# Side-chain replacements in a minibinder against a family 2 glycosyl transferase

The starting design is a 71-residue helical minibinder, and its target is a family 2 glycosyl transferase from Rhizobiaceae.

Target sequence: MISVLIEAGQDDEALAMTLAMLVPGAVEGVISDVTIIDRGMNEASRTVADAAGCRIRPSSEVYEALLRARSDWLMMIEPGARLLPGWIDRLASHLGYDGRPARFKRAQQVRASVLERFRQQRSALAFGLVVKKSAIAPRLEGAVGLRDVAKLVKPVTLDCAIVPAGRSPRPA

Starting binder: DREKREKRAYEFLKALAKVLIKRFKEKNKDKETARKLEDILNNAKELVEKLGYKEGIDFIQHIIYFILELR

Folding the sequences together gives this model.
Amino acid sequence: MISVLIEAGQDDEALAMTLAMLVPGAVEGVISDVTIIDRGMNEASRTVADAAGCRIRPSSEVYEALLRARSDWLMMIEPGARLLPGWIDRLASHLGYDGRPARFKRAQQVRASVLERFRQQRSALAFGLVVKKSAIAPRLEGAVGLRDVAKLVKPVTLDCAIVPAGRSPRPA
Amino acid sequence: DREKREKRAYEFLKALAKVLIKRFKEKNKDKETARKLEDILNNAKELVEKLGYKEGIDFIQHIIYFILELR
Repeated sequence: MISVLIEAGQDDEALAMTLAMLVPGAVEGVISDVTIIDRGMNEASRTVADAAGCRIRPSSEVYEALLRARSDWLMMIEPGARLLPGWIDRLASHLGYDGRPARFKRAQQVRASVLERFRQQRSALAFGLVVKKSAIAPRLEGAVGLRDVAKLVKPVTLDCAIVPAGRSPRPA
Repeated sequence: DREKREKRAYEFLKALAKVLIKRFKEKNKDKETARKLEDILNNAKELVEKLGYKEGIDFIQHIIYFILELR
């Protein structure tokens, strides 16, 4: 079981894409809950989150959101990011047999420029993050954003691809 | 238990698709395309009745991705 956390702003379509992608994970019982950290959400992005039954928390409550997540395993993902097919089984295998922090690998992007790829490599959560909160709990108290969690770990890369936010090859 | 999760997922995706069609209509001022998208979405009911929630979920998920690509 894994709890998903997403920081969302005004791009309701980006949030919708990621939430729709996560749905099979909830059907298979891998995802226990989804929490949205409000980073200036507009009415449209709130409507999307409410339709999904997400818990919305203010950005001042990042630490509490991390602690109150239903599962010990946490997945942080940016709105607009999309995991490619096979992610449920790969993630479930990692949660069951490996305890290490992890991220997803970059999907092959035919259309990304050199600058776009460079920026994506430097973004702390561009490729997601999967971590046990119990493994980092003492250090979570200082977190003011989900990016701060990424600073606490050095993740391994799962053999499961993610299309980062801002560029979306079509799914198969 | 699984059937319950599938039904919840179907209802969520249906609600999400309706929100996105409304947003598409407002942004593009294209009432005709929005109406066609709504008609396509309504076919999901029959699909679920005949084939089950899993097929309905897959169908609506593809509609959502299609809408998001139309921007």

The binder lays helices 1 and 3 against a mostly helical surface rich in alanine and valine. In the middle, binder residues F12, L13, L16, L20 and I64 cover a nonpolar patch that includes target A16, A20, V23, V48, A51 and A52. Salt bridges flank this patch: binder R2 pairs with target E28 at one end, while binder R23, K27 and R71 reach target D12 or E13 at the other.

Every structure here, and every gain, loss or tie, is computed rather than measured.

## Variant 1: R5W

Binder R5, in helix 1, hydrogen-bonds to the backbone of target V27 and rests against V27 and G29. Honestly, the R5W variant looks like a large step backward in the prediction. Tryptophan finds no lasting contact, although binder Q61 picks up target P24. The rigid ring probably cannot reach the backbone as the flexible arginine does, and R5 stays.

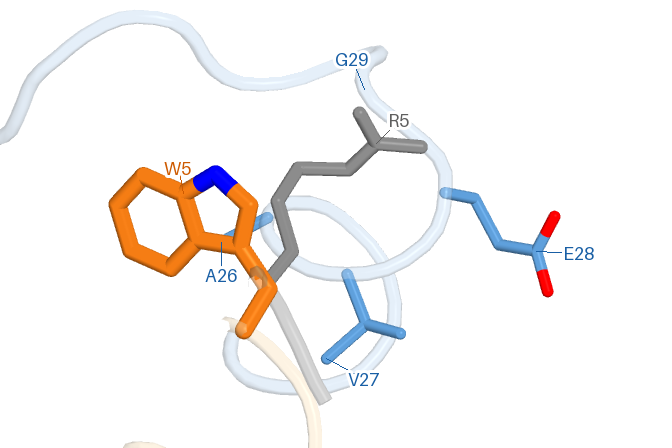
R5W, with the old side chain in gray, the new one in orange, and target A26, V27, E28 and G29 in blue. Each close-up shows one of several predicted models, with close polar atoms joined by dashes; the text follows the consensus of the predictions, so the two can differ.

## Variant 2: R2Y

Binder R2, at the start of helix 1, forms a salt bridge with target E28. With R2Y, the modelled binder appears to hold the target about as tightly. Tyrosine hydrogen-bonds to E28 and leans on target V27, while binder R5 loses target G29. The new contacts may roughly repay the lost ones, and the starting design is kept.

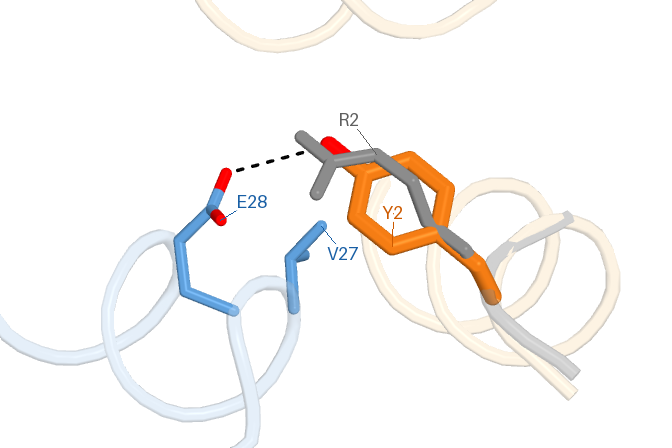
R2Y beside target V27 and E28.

## Variant 3: F12Y, L16V, R23K and H62T

In binder helix 1, F12 touches target L19, V23, A51 and A52, L16 touches target A16 and V48, and R23 meets target D12 and A44. Binder H62, in helix 3, has no regular partner. Together, the replacements likely leave predicted complex formation about unchanged.

Y12 now lies against target A52 and G53, V16 meets A51 and A52, K23 keeps the D12 salt bridge, and T62 stays unengaged. Binder E6 and A15 gain contacts, but K27 loses its bridge to target E13. These shifts may offset each other, and the set is not kept.

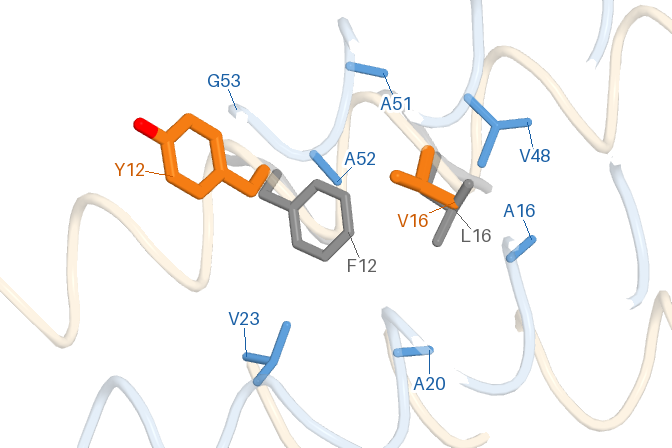
F12Y and L16V among target A16, V23, V48, A51, A52 and G53.

## Variant 4: R5Y

Tyrosine replaces binder R5, the hydrogen-bond donor to the backbone of target V27. Swap in R5Y and the design ends up a weaker predicted binder. The ring still touches V27, but the hydrogen bond and the target G29 contact disappear. A new bond from binder Y65 to the target M21 backbone apparently does not compensate, so R5 remains.

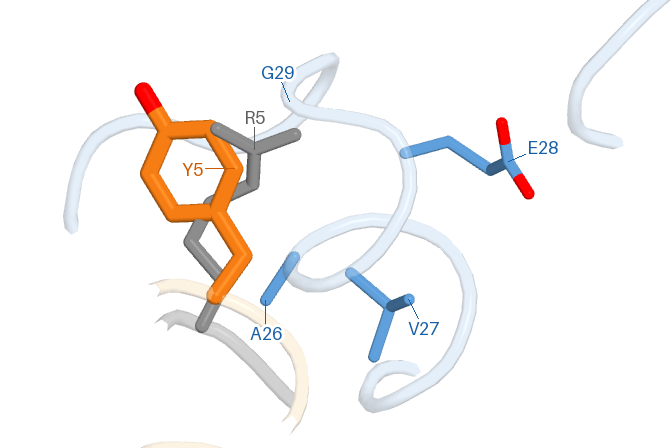
R5Y near target A26, V27, E28 and G29.

## Variant 5: L13I

Binder L13 sits midway along helix 1, against target A20 and V23. Computed result for L13I against the best design so far: better.

Isoleucine keeps only V23. Binder F12 leaves target L19, V23 and A51 and reaches G53, while binder E6 and A15 gain target V27 and A51, respectively. Branching closer to the backbone may let the helix settle more comfortably on this surface. L13I is carried forward.

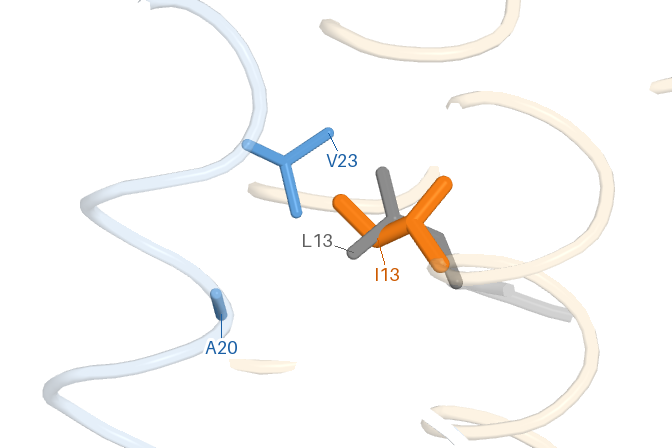
L13I facing target A20 and V23.

## Variant 6: I13Y

The binder's new I13, which touches target V23, becomes tyrosine. In the model, I13Y honestly looks like a major setback. Y13 contacts target A20 and V23 and hydrogen-bonds to the A20 backbone, while binder Q61 loses its own bond there and binder A15 leaves target A51. The ring is probably too bulky for this close approach between helices, whatever contacts it adds. I13 stays.

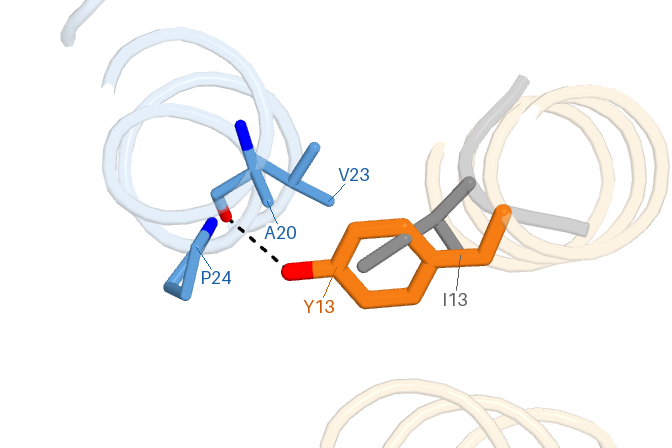
I13Y with target A20, V23 and P24.

## Variant 7: F12Y, V19S, K27Y and L68D

Binder F12 touches target A52 and G53, V19 touches target T47, and K27 pairs with target E13. In helix 3, binder L68 lies against target E13 and M17. With these replacements, the binder is predicted to bind far less tightly, and they are dropped.

No reliable placement emerges, so new contacts cannot be read. An aspartate near acidic E13, a lost positive charge and reduced nonpolar surface are all plausible causes, but none is isolated.

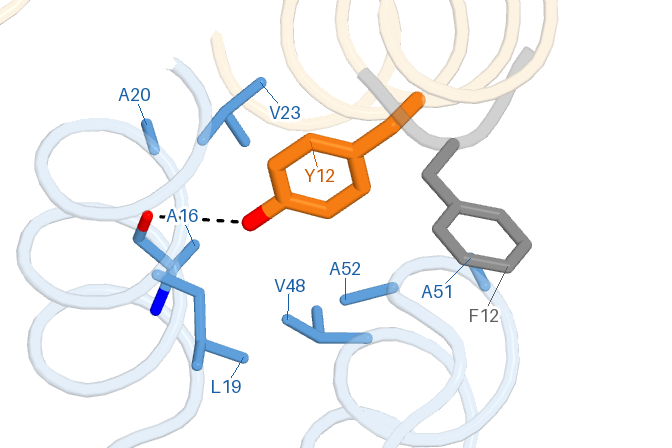
F12Y with target L19, V23, V48, A51 and A52.

## Variant 8: V19I, K54A, Y65D and R71S

Binder V19 touches target T47. In the best design so far, K54 and Y65 of binder helix 3 meet target E28 and R82, respectively, and the terminal R71 pairs with target E13. By the prediction, this set likely disfavors complex formation strongly.

I19 shifts to target V48, while A54, D65 and S71 all lack stable partners. Losing the K54 and R71 salt bridges along with the aromatic contact may loosen helix 3, though the effects cannot be separated. The set is discarded.

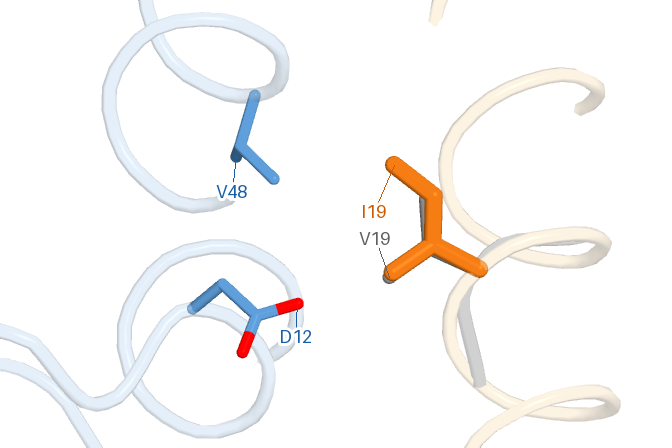
V19I near target D12 and V48, with the old binder overlaid on the new pose.

## Variant 9: R5F

Binder R5 still bonds to the target V27 backbone and touches G29. Swap in R5F and the expected binding ends up weaker. Phenylalanine makes no persistent contact, and its side chain cannot donate a hydrogen bond. Tryptophan, tyrosine and phenylalanine all lose that backbone bond, which suggests that arginine's reach and donor group matter. R5 is retained.

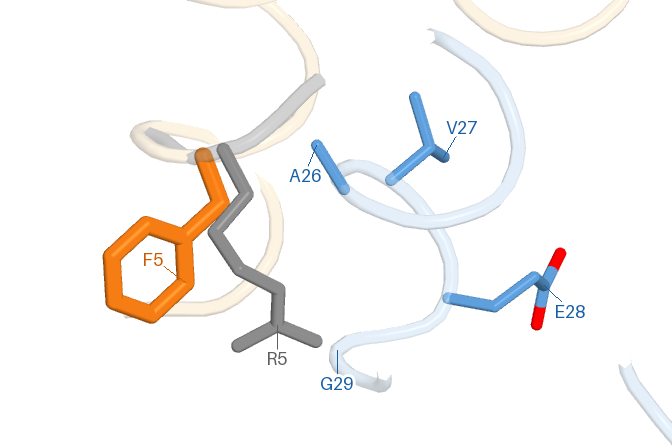
R5F alongside target A26, V27, E28 and G29.

## Variant 10: I57T

Binder I57, in helix 3, only grazes target V23 and V27. Predicted result for I57T against the best design so far: worse. Threonine still brushes V23, and so small a contact change does not explain the decline. Isoleucine may help support the binder's own helical bundle, and it stays.

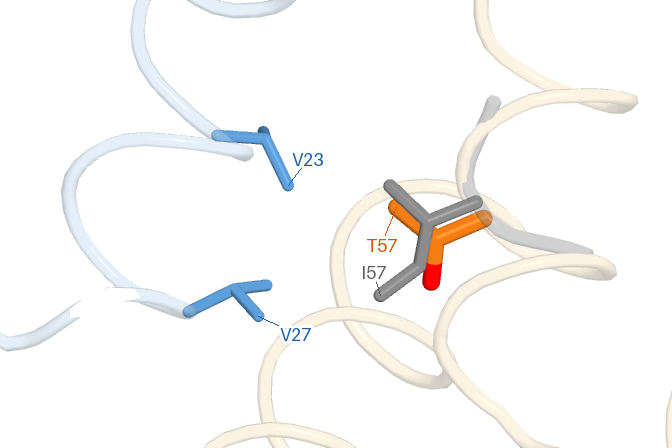
I57T near target V23 and V27.

## Variant 11: Y65N

Binder Y65 extends from helix 3 to rest against target R82. Honestly, the modelled Y65N variant looks like a step backward. Asparagine has no consistent partner; elsewhere, binder A15 loses target A51 and binder L16 gains A52. A broad ring probably suits the arginine side chain better than a short amide does, so Y65 is kept.

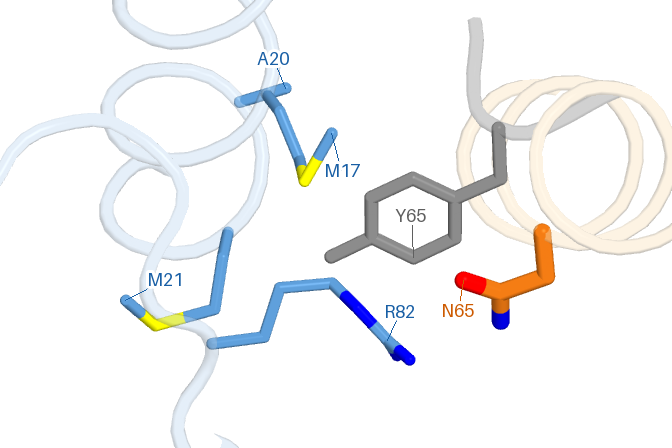
Y65N with target M17, A20, M21 and R82.

## Variant 12: F12K

Binder F12 lies against target A52 and G53, where a target helix gives way to a loop. With F12K, the binder appears in the model to bind more tightly. Lysine touches the same residues and forms no salt bridge, while binder L16 loses target A16, so the contacts do not account for the gain. Perhaps this edge accommodates a nonaromatic chain more easily than a ring. F12K joins L13I.

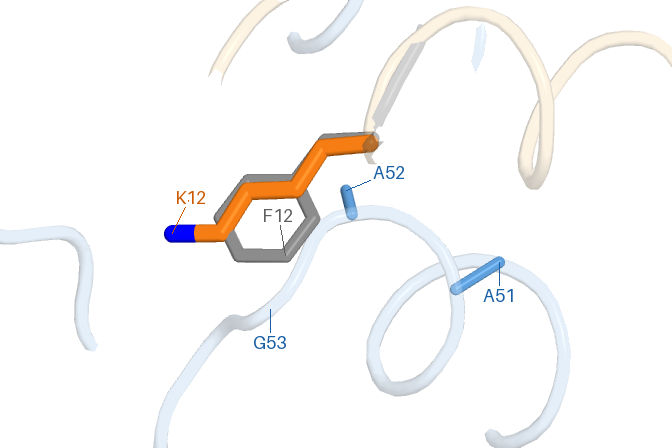
F12K beside target A51, A52 and G53.

## Variant 13: A9G, R23L, N28H and R71S

In binder helix 1, A9 skims target V23 and V27, R23 pairs with target D12 and touches A44, and N28 has no regular contact. Binder R71 now sits near the like charge of target R170. This combination likely favors complex formation, according to the prediction.

L23 keeps A44 but gives up the salt bridge, S71 hydrogen-bonds to target E13, and G9 and H28 add no contacts. Binder L16 gains target L19, V19 gains target V48, and K12 loses target G53. Relieved repulsion and closer nonpolar packing could both contribute, but no single replacement can be credited. All four are carried forward.

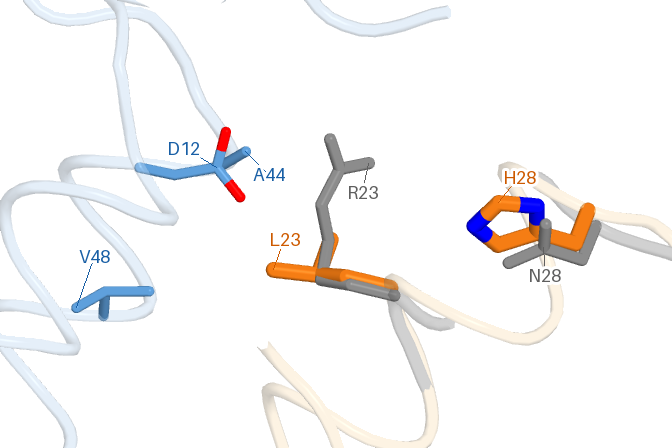
R23L and N28H with target D12, A44 and V48.

## Variant 14: R2G, A15M, L16W and L23W

Along binder helix 1, R2 pairs with target E28, A15 lightly brushes target A51, L16 nestles among target L19, A20 and V48, and L23 meets target A44. Swap in all four replacements and the design ends up a far weaker predicted binder. The model finds no dependable arrangement for the complex. The larger side chains may crowd the interface while glycine removes a salt bridge, and none is kept.

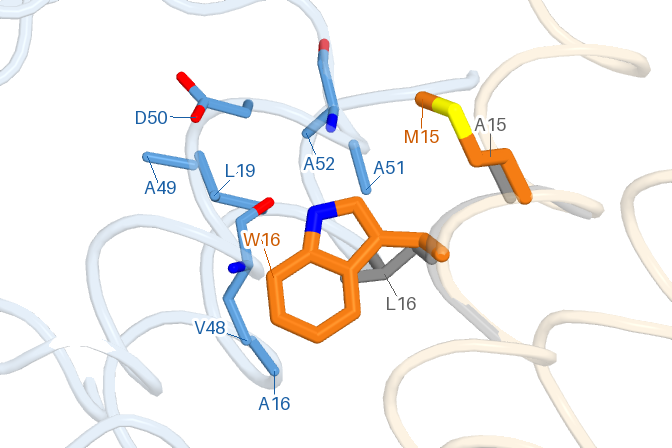
L16W and A15M near target A16, L19, V48 and A51, with the variant overlaid on the earlier design's pose.

## Variant 15: L16R

Binder L16 alone changes, at its central seat against target L19, A20 and V48. Computed result for L16R against the best design so far: far worse. The binder's position becomes too uncertain to assign contacts. Burying a long, charged side chain among nonpolar residues is probably costly, so L16 stays.

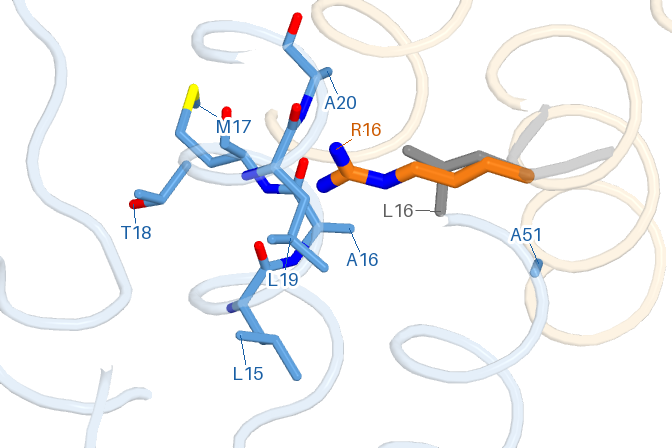
L16R among target A16, L19, A20 and A51, with the variant overlaid on the earlier design's pose.

## Variant 16: K12T

Binder K12 now touches only target A52. Honestly, K12T looks like a wash in the prediction. Threonine preserves that contact, suggesting that neither lysine's length nor its charge is needed. The best design so far keeps K12.

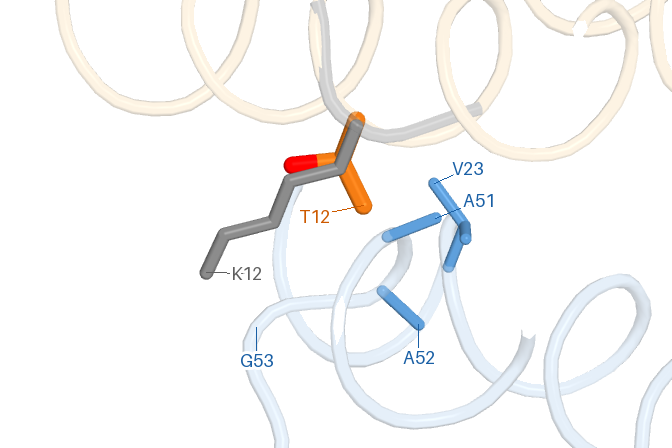
K12T with target V23, A51, A52 and G53.

## Variant 17: K12L

The same binder lysine, against target A52, becomes leucine. With K12L, the modelled binder appears to bind about as tightly. Leucine also touches A52, and binder K27 gains a salt bridge with target D12. Charged, polar and aliphatic residues fare alike here, so the earlier gain may have come from removing phenylalanine. K12 remains.

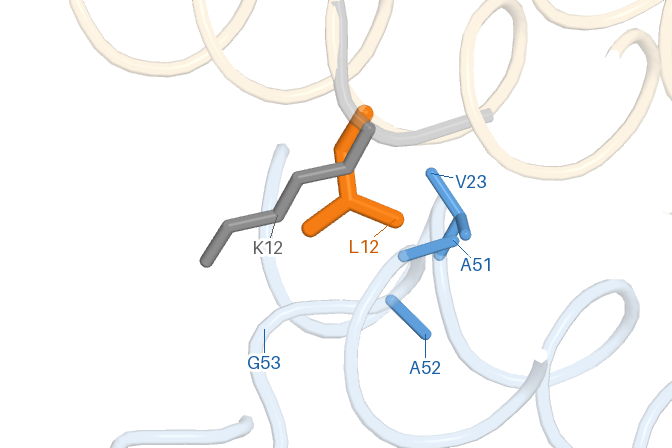
K12L near target V23, A51, A52 and G53.

## Variant 18: L68R

Binder L68, late in helix 3, rests against target E13 and M17. In the model, L68R likely disfavors complex formation by a wide margin.

Arginine forms salt bridges with target D11 and E13, but leaves M17, and the binder shifts. Binder K54 loses its bridge to target E28, Q61 its bond to target A20, and R5 its contact with target G29. The new charge pairs seem to come at the expense of the overall fit, and L68 stays.

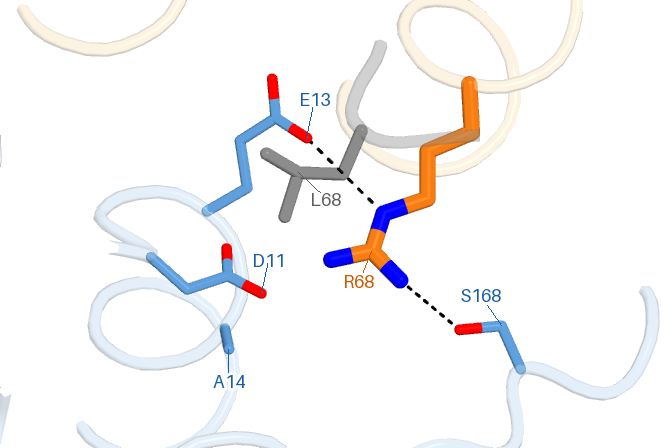
L68R with target D11, E13, A14 and S168, with the old binder overlaid on the new pose.

## The final design

The best design overall is variant 13, which carries A9G, F12K, L13I, R23L, N28H and R71S. It is predicted to bind far better than the starting design, and its interface is modelled with confidence.

Final binder: DREKREKRGYEKIKALAKVLIKLFKEKHKDKETARKLEDILNNAKELVEKLGYKEGIDFIQHIIYFILELS

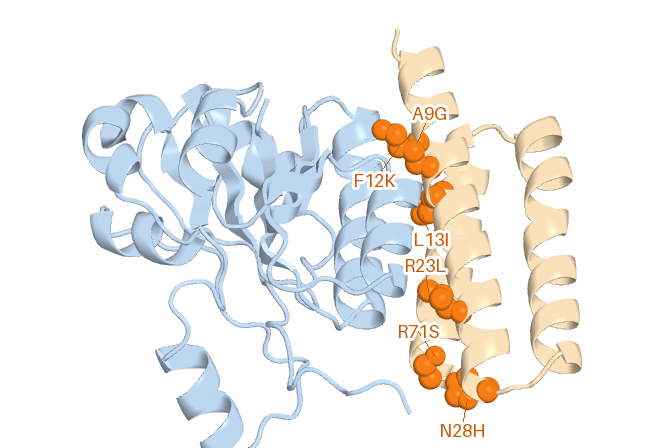
The final complex, with the target in pale blue, the binder in pale orange, and side chains that differ from the start as orange spheres.

## What this target wants from a binder

The predictions favor medium-sized aliphatic side chains over the target's nonpolar patch: binder I13 against target V23, and binder L16 against target L19, A20 and V48. Binder V19, L20, L23 and I64 extend that surface. In helix 3, they favor keeping I57, the Y65 ring against target M17 and R82, and L68 against target E13 and M17.

Polar contacts surround this center. Binder R5, bonded to the target V27 backbone, outperforms every aromatic tried there. The final model also pairs binder R2 and K54 with target E28, binder K27 and S71 with target E13, and binder Q61 with the target A20 backbone. Binder position 2 tolerates tyrosine, and position 12 accepts lysine, threonine or leucine, with lysine preferred to phenylalanine.

The predictions argue against aromatics at binder position 5, tyrosine at 13, arginine at 16 or 68, and small polar residues at 57 or 65. They also discourage adding a hydrogen bond or salt bridge where it would displace the contacts already seating the helices.